The starting design is a nanobody modelled against a largely helical surface of the Pseudomonas antitoxin ParD.

Target sequence: MVDRVSYDVDDMRQQLSERLDQAVQAVQSRQSSGQDIPEAMHERLIRIRSMQATLEQGLDISPEMESFLAWEKQHGLVE

Starting nanobody: DVQLVESGGGLVQPGGSLRLSCAASGFTSSIFNMGWFRQAPGKEREFIGSIELEFDLLFYAVSEKGRFTISRDNSKNTLYLQMNSLRPEDTAVYYCAAPTAGGIRRGYDYWGQGTLVTVSS

In silico complex, binder last:
Amino acid sequence: MVDRVSYDVDDMRQQLSERLDQAVQAVQSRQSSGQDIPEAMHERLIRIRSMQATLEQGLDISPEMESFLAWEKQHGLVE
Amino acid sequence: DVQLVESGGGLVQPGGSLRLSCAASGFTSSIFNMGWFRQAPGKEREFIGSIELEFDLLFYAVSEKGRFTISRDNSKNTLYLQMNSLRPEDTAVYYCAAPTAGGIRRGYDYWGQGTLVTVSS
């Protein structure tokens, strides 16, 4: 039983997939124009992929997702 | 569990080249990123670069200036670090690493034993 915000597994999977696509495109765009990749963008990909893998193990990622969303905003990676 | 084993280190003269290898075994289907780090005597461990394995995205530390190249061989679950134009300050133990699944962990959780590279005239 959970008193906290919880996410539907299919919804979380979809959100992570969309974020992964966006993160990959951002990296590819910078690399194609010869720009350096900021450390935060590298870390973002690791965190998204780690959450995807954790979710596929059948584990709850809700606390990790909340922490990640706040971290993303703090680093200006989303609006 | 994933196991990582580095090889290819050794003694090389300044200006020389080495290619390091990292062999991954165990539950390698869960690996989504592999990275190279180094630690010189008396210094903090330093990120060199990494590869994101689904999209083959390469990342290099800002301080790295094109002397090092990361590549892989999917058929052998092997990551490579090609090091060219080596300098004495590149002397370090070089480590291969991978992040884990199974929870929020910042950075890399699986580490190899390291391979020593010594650059000396």

None of these binders has been made or tested, and all structures and outcomes are computed. Numbering runs sequentially along each chain and follows no antibody scheme.

In CDR2, the binder's Phe55, Leu57 and Phe59 cover a hydrophobic stretch that includes target Leu20, Val24, Val27, Ile37 and Leu45, while its Glu52 and Glu54 form salt bridges with target Arg49. Framework Phe47 and Ser50 meet target His42. Phe32 of CDR1 rests against target Ile46, Arg49 and Ser50, and CDR3 follows the same helix. Each variant is built on the best design so far, called the working design.

## Variant 1: F32T, E54Q, F59L

There is reason to expect that F32T, E54Q and F59L together make binding much weaker. The variant cannot be placed reliably on the target, so only the old contacts offer clues. Two interface rings give way to smaller side chains, and a charge that paired with target Arg49 disappears. Any of these losses could matter, and the starting design remains the working design.

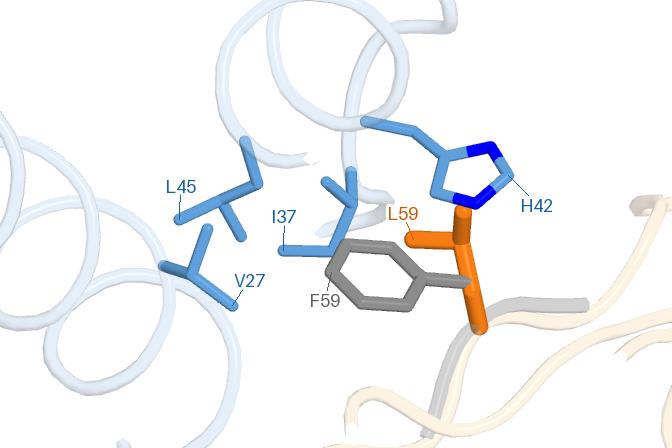
F59L, overlaid on the earlier pose, with the old side chain gray, the new one orange and target Val27, Ile37, His42 and Leu45 blue. Only one of the repeated predictions is pictured each time, with dashes for its possible hydrogen bonds; only those that persist from model to model count as bonds in the text.

## Variant 2: N33D, S50F, F55W

The predicted effect of N33D, S50F and F55W is to weaken binding greatly, and they are set aside. No dependable pose emerges. Phenylalanine at binder position 50 lacks serine's hydroxyl for bonding to target His42, and tryptophan may be too bulky for the place of Phe55 beside target Leu20 and Val24.

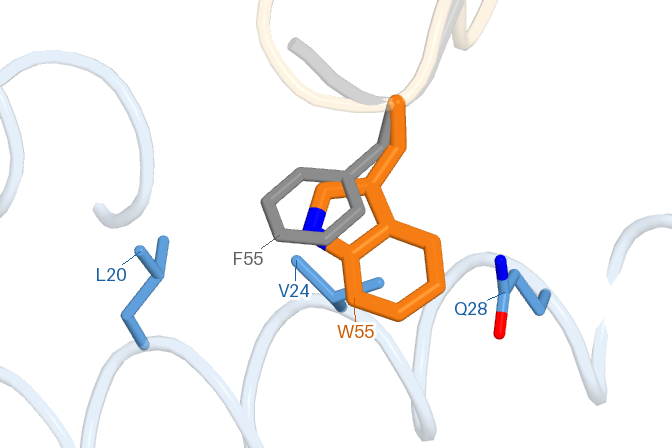
F55W, overlaid on the earlier pose, near target Leu20, Val24 and Gln28.

## Variant 3: P99I, A101N, I104T

Here the binder carries P99I, A101N and I104T, and is predicted to bind better than the working design. Its Ile99 keeps proline's contact with target Ile46, its Asn101 and Gly102 gain backbone hydrogen bonds to target Gln57, and its Thr104 gives up isoleucine's contact with target Glu64. Backbone bonds to target Ser50 and Thr54 are lost, so the benefit may come from a reseating of CDR3 as a whole. All three mutations are carried forward.

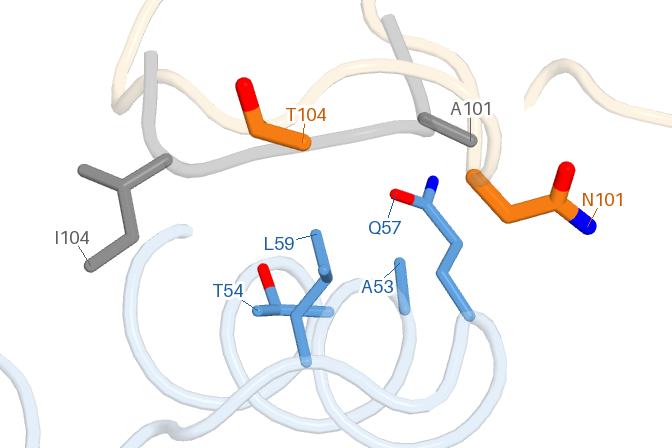
A101N and I104T near target Ala53, Thr54, Gln57 and Leu59, with the old binder overlaid on the new pose.

## Variant 4: S50N, I99M, G102Y

The binder bearing S50N, I99M and G102Y falls far below the working design in predicted binding and is dropped. Its Asn50 still bonds to target His42, but its Met99 loses hold of target Ile46, and its Tyr102 lies against target Arg49 instead of bonding to Gln57. The new aromatic contact apparently does not repay the losses.

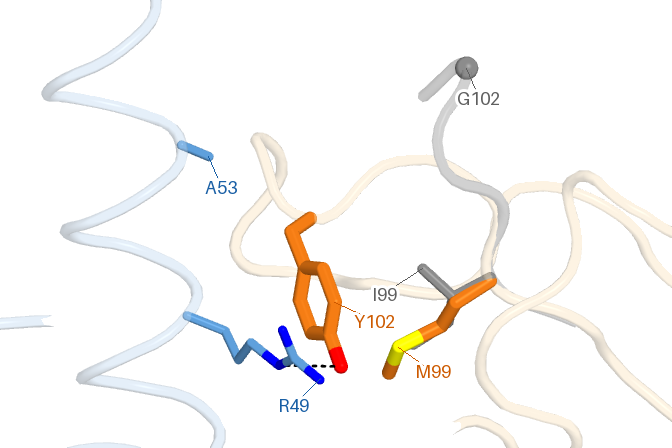
G102Y and I99M with target Arg49 and Ala53, the old binder overlaid on the new pose.

## Variant 5: L58F, G102S, Y108L

L58F, G102S and Y108L can be expected to weaken binding, so the working design stands. Binder position 58 keeps its backbone bond to target Gln31, but CDR3 loosens: the bond from position 102 to target Gln57 fades, Leu108 makes no lasting contact, and Ile99 and Arg106 come away from target Ile46 and Arg47. That loosening is a plausible cause.

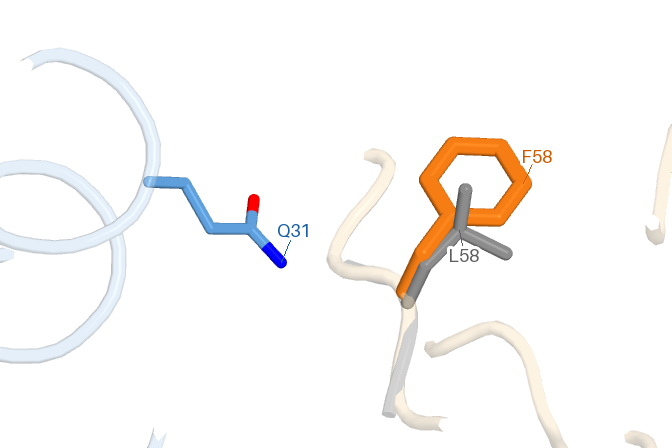
L58F beside target Gln31.

## Variant 6: L57F, F59A, G103A

What L57F, F59A and G103A do to modelled binding is weaken it sharply, and they are not kept. The variant's placement is uncertain. Alanine cannot span target Val27, Ile37, His42 and Leu45 as the binder's Phe59 does, which makes it a likely culprit, though a ring at binder position 57 could also crowd target Val24 and Val27.

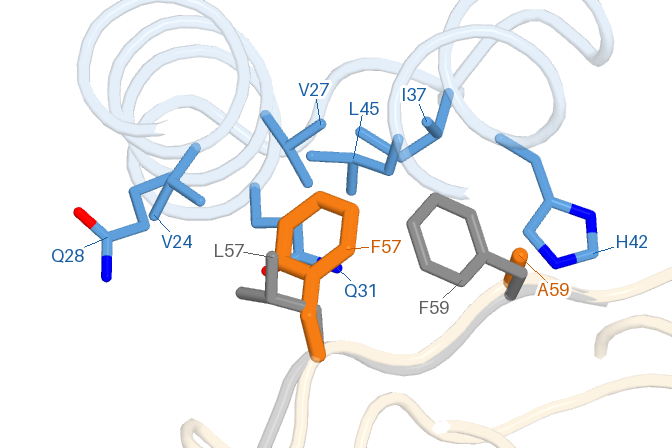
L57F and F59A, overlaid on the earlier pose, with target Val24, Val27, Ile37, His42 and Leu45.

## Variant 7: N33L, D56N, G102S

With N33L, D56N and G102S, the binder is predicted to outperform the working design, which it replaces. Its Leu33 sits against target Ile46, which asparagine only grazed, and neighbouring Phe32 gains contact with target Leu45 and Ile46. Target Arg49 loses both salt bridges but hydrogen-bonds to binder Asn101. Better burial of nonpolar surface may explain the gain. G102S also appears in the unsuccessful variant 5, so its own contribution is unclear.

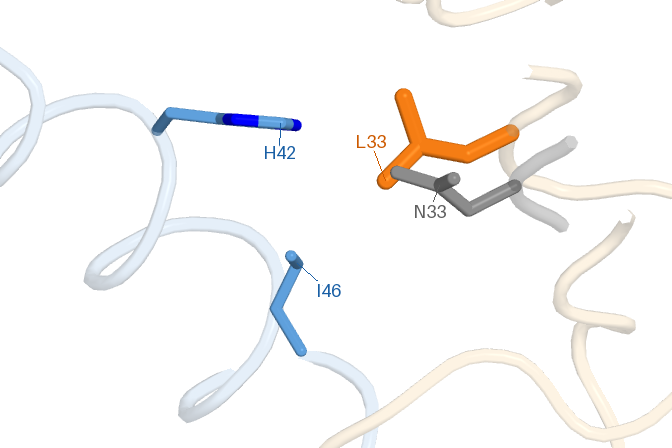
N33L beside target His42 and Ile46.

## Variant 8: S50T, L57I, G107P

The binder bearing S50T, L57I and G107P is computed to bind far less well than the working design and is discarded. With no trustworthy pose, explanations are tentative. Threonine and isoleucine both branch close to the backbone, which could disturb the fit at target His42, Val24 and Val27, while proline restricts a previously flexible point in CDR3.

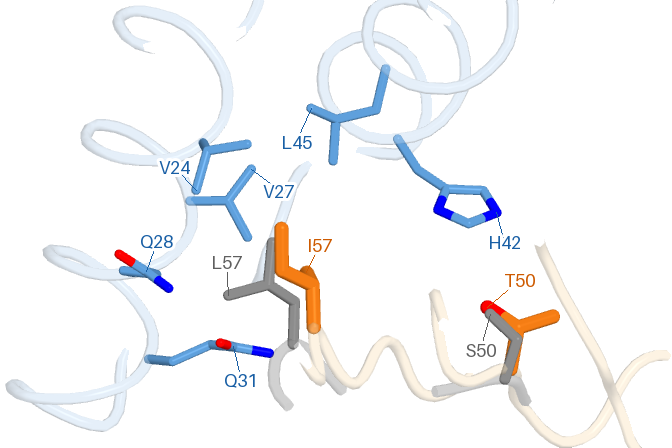
L57I and S50T with target Val24, Val27, His42 and Leu45.

## Variant 9: L57H, S102T, R106Y

There is reason to expect much weaker binding from L57H, S102T and R106Y, and none is retained. Replacing binder Arg106 removes a positive charge near target Arg47, which looks helpful, but histidine puts a polar ring where leucine covered target Val24 and Val27. The modelled complex is too uncertain to show how either change is accommodated.

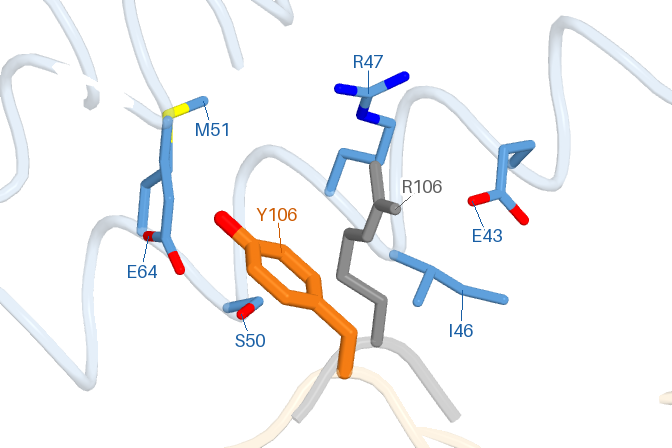
R106Y, overlaid on the earlier pose, near target Glu43, Ile46, Arg47, Ser50 and Glu64.

## Variant 10: F55V, F59L, N101P

The computed effect of F55V, F59L and N101P is a large loss of binding, leaving the working design in place. The binder's Val55 still meets target Val24, but its Leu59 falls short of target Ile37, and its Phe32 parts from target Leu45 and Ile46. Proline trades the hydrogen bond to target Arg49 for a backbone bond to Gln57. Both salt bridges to that arginine return, seemingly without making up for the thinner packing.

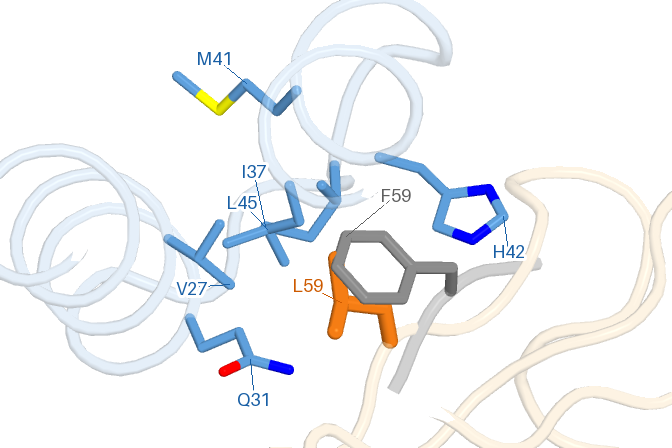
F59L among target Val27, Ile37, His42 and Leu45.

## Variant 11: F55Y, F59Y, N101Q

Carrying F55Y, F59Y and N101Q, the binder is predicted to trail the working design by a wide margin and goes no further. Its Tyr55 and Gln101 still reach target Val24 and Arg49, respectively. Its Tyr59, however, leaves target Val27, Ile37 and Leu45 and lies against Glu39 and His42. The added hydroxyl probably suits that nonpolar pocket poorly.

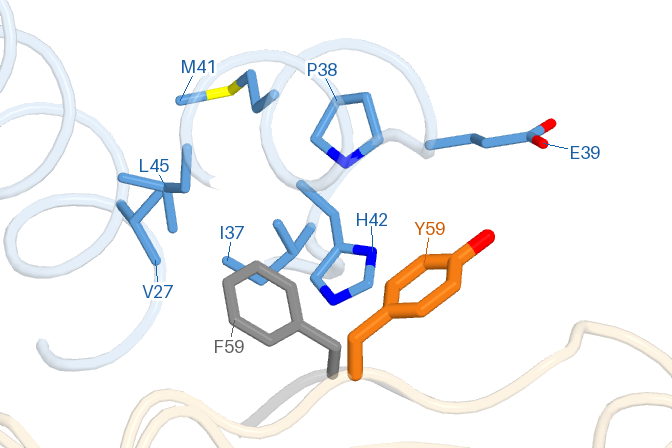
F59Y with target Val27, Ile37, Glu39, His42 and Leu45.

## Variant 12: L57M, L58R, R106Y

The binder bearing L57M, L58R and R106Y greatly underperforms the working design in predicted binding and is set aside. The contacts do not explain why. Its Met57 keeps target Val24 and Val27 and adds Gln28, its Arg58 preserves the backbone bond to target Gln31, and its Tyr106 reaches target Arg47, Ser50 and Glu64. Touching more of the target is no guarantee of a better design.

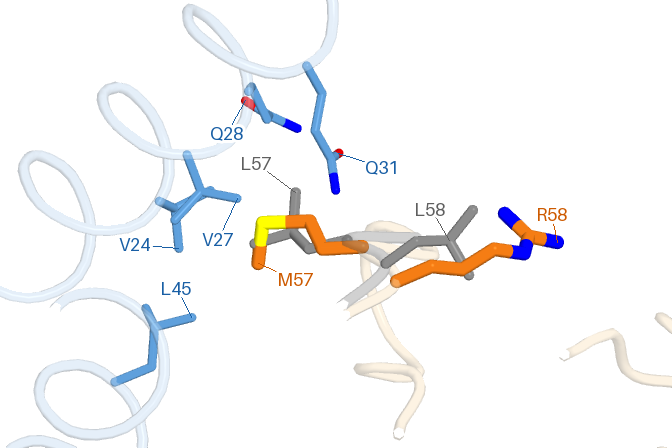
L57M and L58R near target Val24, Val27, Gln28 and Gln31.

## Variant 13: N56G, N101A, S102G

N56G, N101A and S102G are expected to make binding much weaker, and are not adopted. The last two restore starting residues. Alanine cannot supply the side-chain hydrogen bond to target Arg49, and binder Thr104 loses contact with target Thr54. Two extra glycines may also make the loops more costly to hold in shape.

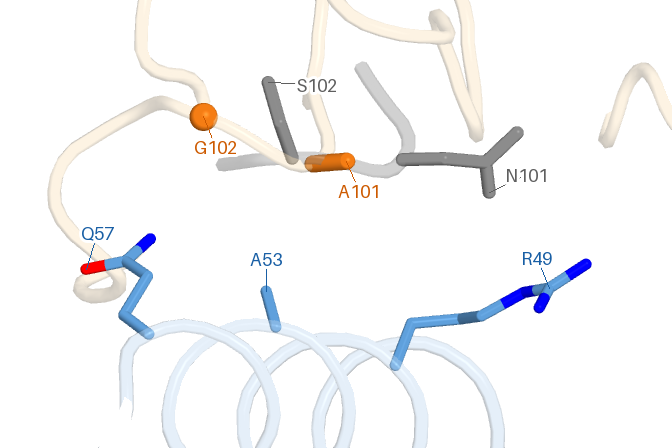
N101A and S102G with target Arg49, Ala53 and Gln57.

## Variant 14: F32L, N56D, F59W

What F32L, N56D and F59W do to predicted binding is reduce it severely, so the working design stays. No reliable arrangement is found for the complex. Tryptophan may overfill the pocket between target Val27, Ile37, His42 and Leu45, while leucine may cover target Leu45, Ile46 and Arg49 less fully than the binder's Phe32 does.

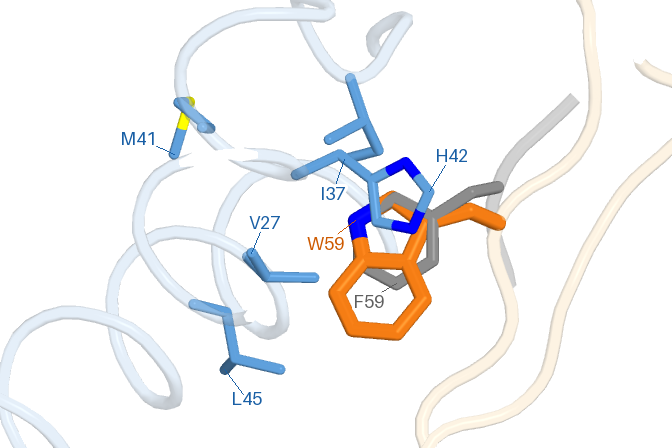
F59W among target Val27, Ile37, Met41, His42 and Leu45.

## Variant 15: F32W, F55T, R106M

Here the binder carries F32W, F55T and R106M, and is modelled as binding far more weakly than the working design, which is kept. The pose is again in doubt. A larger ring may not fit against target Leu45, Ile46 and Arg49, and threonine offers target Val24 less nonpolar surface. Removing the like charge near target Arg47 does not rescue the combination.

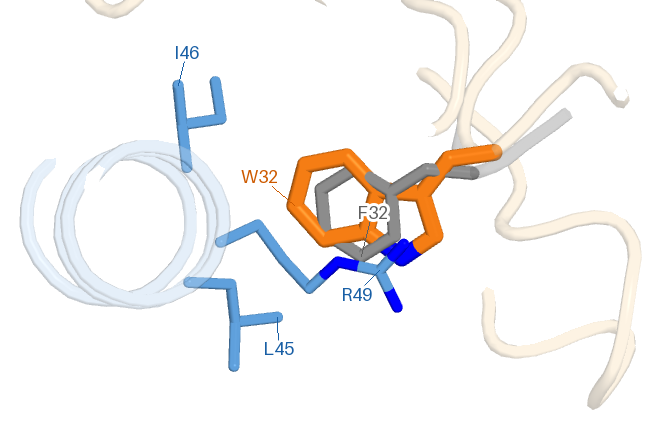
F32W beside target Leu45, Ile46 and Arg49.

## Variant 16: L53I, G103N, R105Q

The binder bearing L53I, G103N and R105Q outperforms the working design in predicted binding and takes its place. The contacts change too little to account for this. Binder position 53 still has no stable partner, Asn103 only brushes target Arg49, Ser50 and Ala53, and binder Gln105 skims target Ser50 as arginine did. A less flexible loop or less positive charge near the target's arginines might help, but both ideas are conjecture.

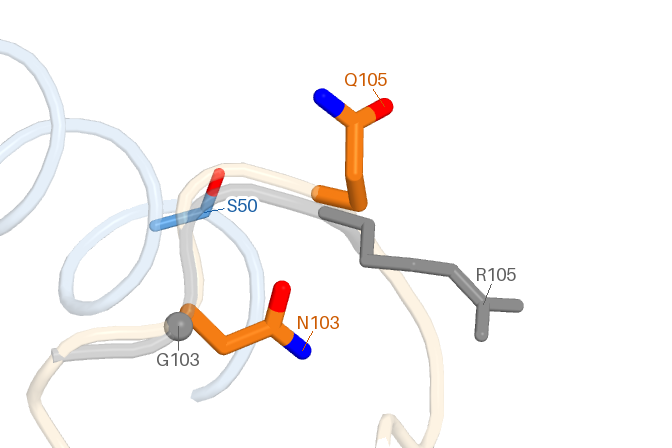
G103N and R105Q near target Ser50.

## Variant 17: S50G, F59N, G107S

There is reason to expect that S50G, F59N and G107S weaken binding greatly, and they are not carried forward. Target His42 loses both its hydrogen bond from binder Ser50 and its contact with binder Phe47. The new Asn59 still touches that histidine but abandons target Val27, Ile37 and Leu45. Stripping this one region probably accounts for the decline, as binder position 107 makes no lasting contact before or after.

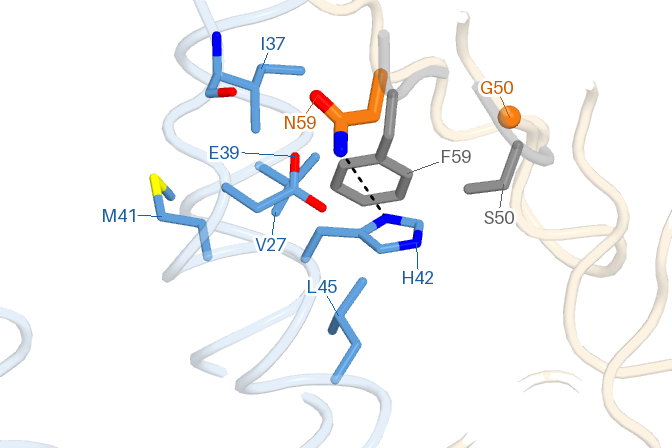
F59N and S50G with target Val27, Ile37, His42 and Leu45.

## The resulting design

The best design overall is variant 16, which accumulates the mutations of variants 3, 7 and 16. It is predicted to bind far better than the starting design, and its interface is modelled with confidence.

Final nanobody: DVQLVESGGGLVQPGGSLRLSCAASGFTSSIFLMGWFRQAPGKEREFIGSIEIEFNLLFYAVSEKGRFTISRDNSKNTLYLQMNSLRPEDTAVYYCAAITNSNTQRGYDYWGQGTLVTVSS

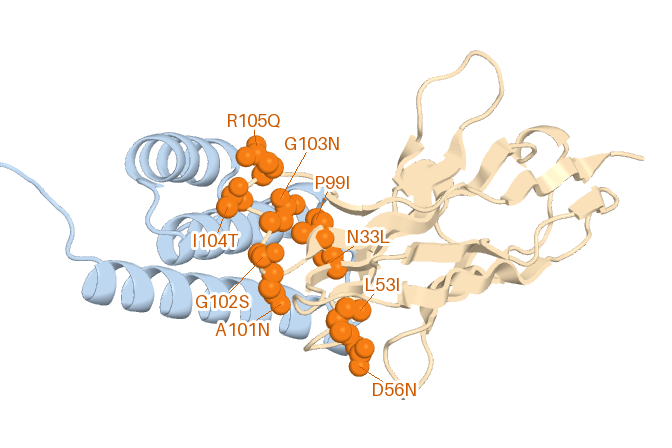
The final complex, with the target pale blue, the binder pale orange and the side chains that differ from the start as orange spheres.

Because mutations always come in threes, preferences at single positions are inferences. The predictions favor a hydrophobic core in which binder Phe59 fills the pocket of target Val27, Ile37, His42 and Leu45, and binder Phe55 and Leu57 cover the area around target Val24. A second nonpolar group, the binder's Phe32, Leu33 and Ile99, surrounds target Ile46. Target His42 is best served by a small hydrogen-bonding serine at binder position 50, with framework Phe47 alongside.

Around this core, the predictions favor neutral polar residues. The binder's Asn101 hydrogen-bonds to target Arg49, and backbone hydrogen bonds link its Asn56, Ser102 and Thr104 to target Gln31, Gln57 and Ser50, respectively. Binder Leu58 adds a backbone bond to the same Gln31. Salt bridges to target Arg49 appear dispensable, and binder Arg106 is tolerated despite nearby target Arg47.

The changes to avoid are those that shrink, enlarge or add polarity to the binder's Phe32, Phe55, Leu57 and Phe59, or replace its Ser50. Every variant that alters one of these five, even conservatively, is predicted to bind far more weakly.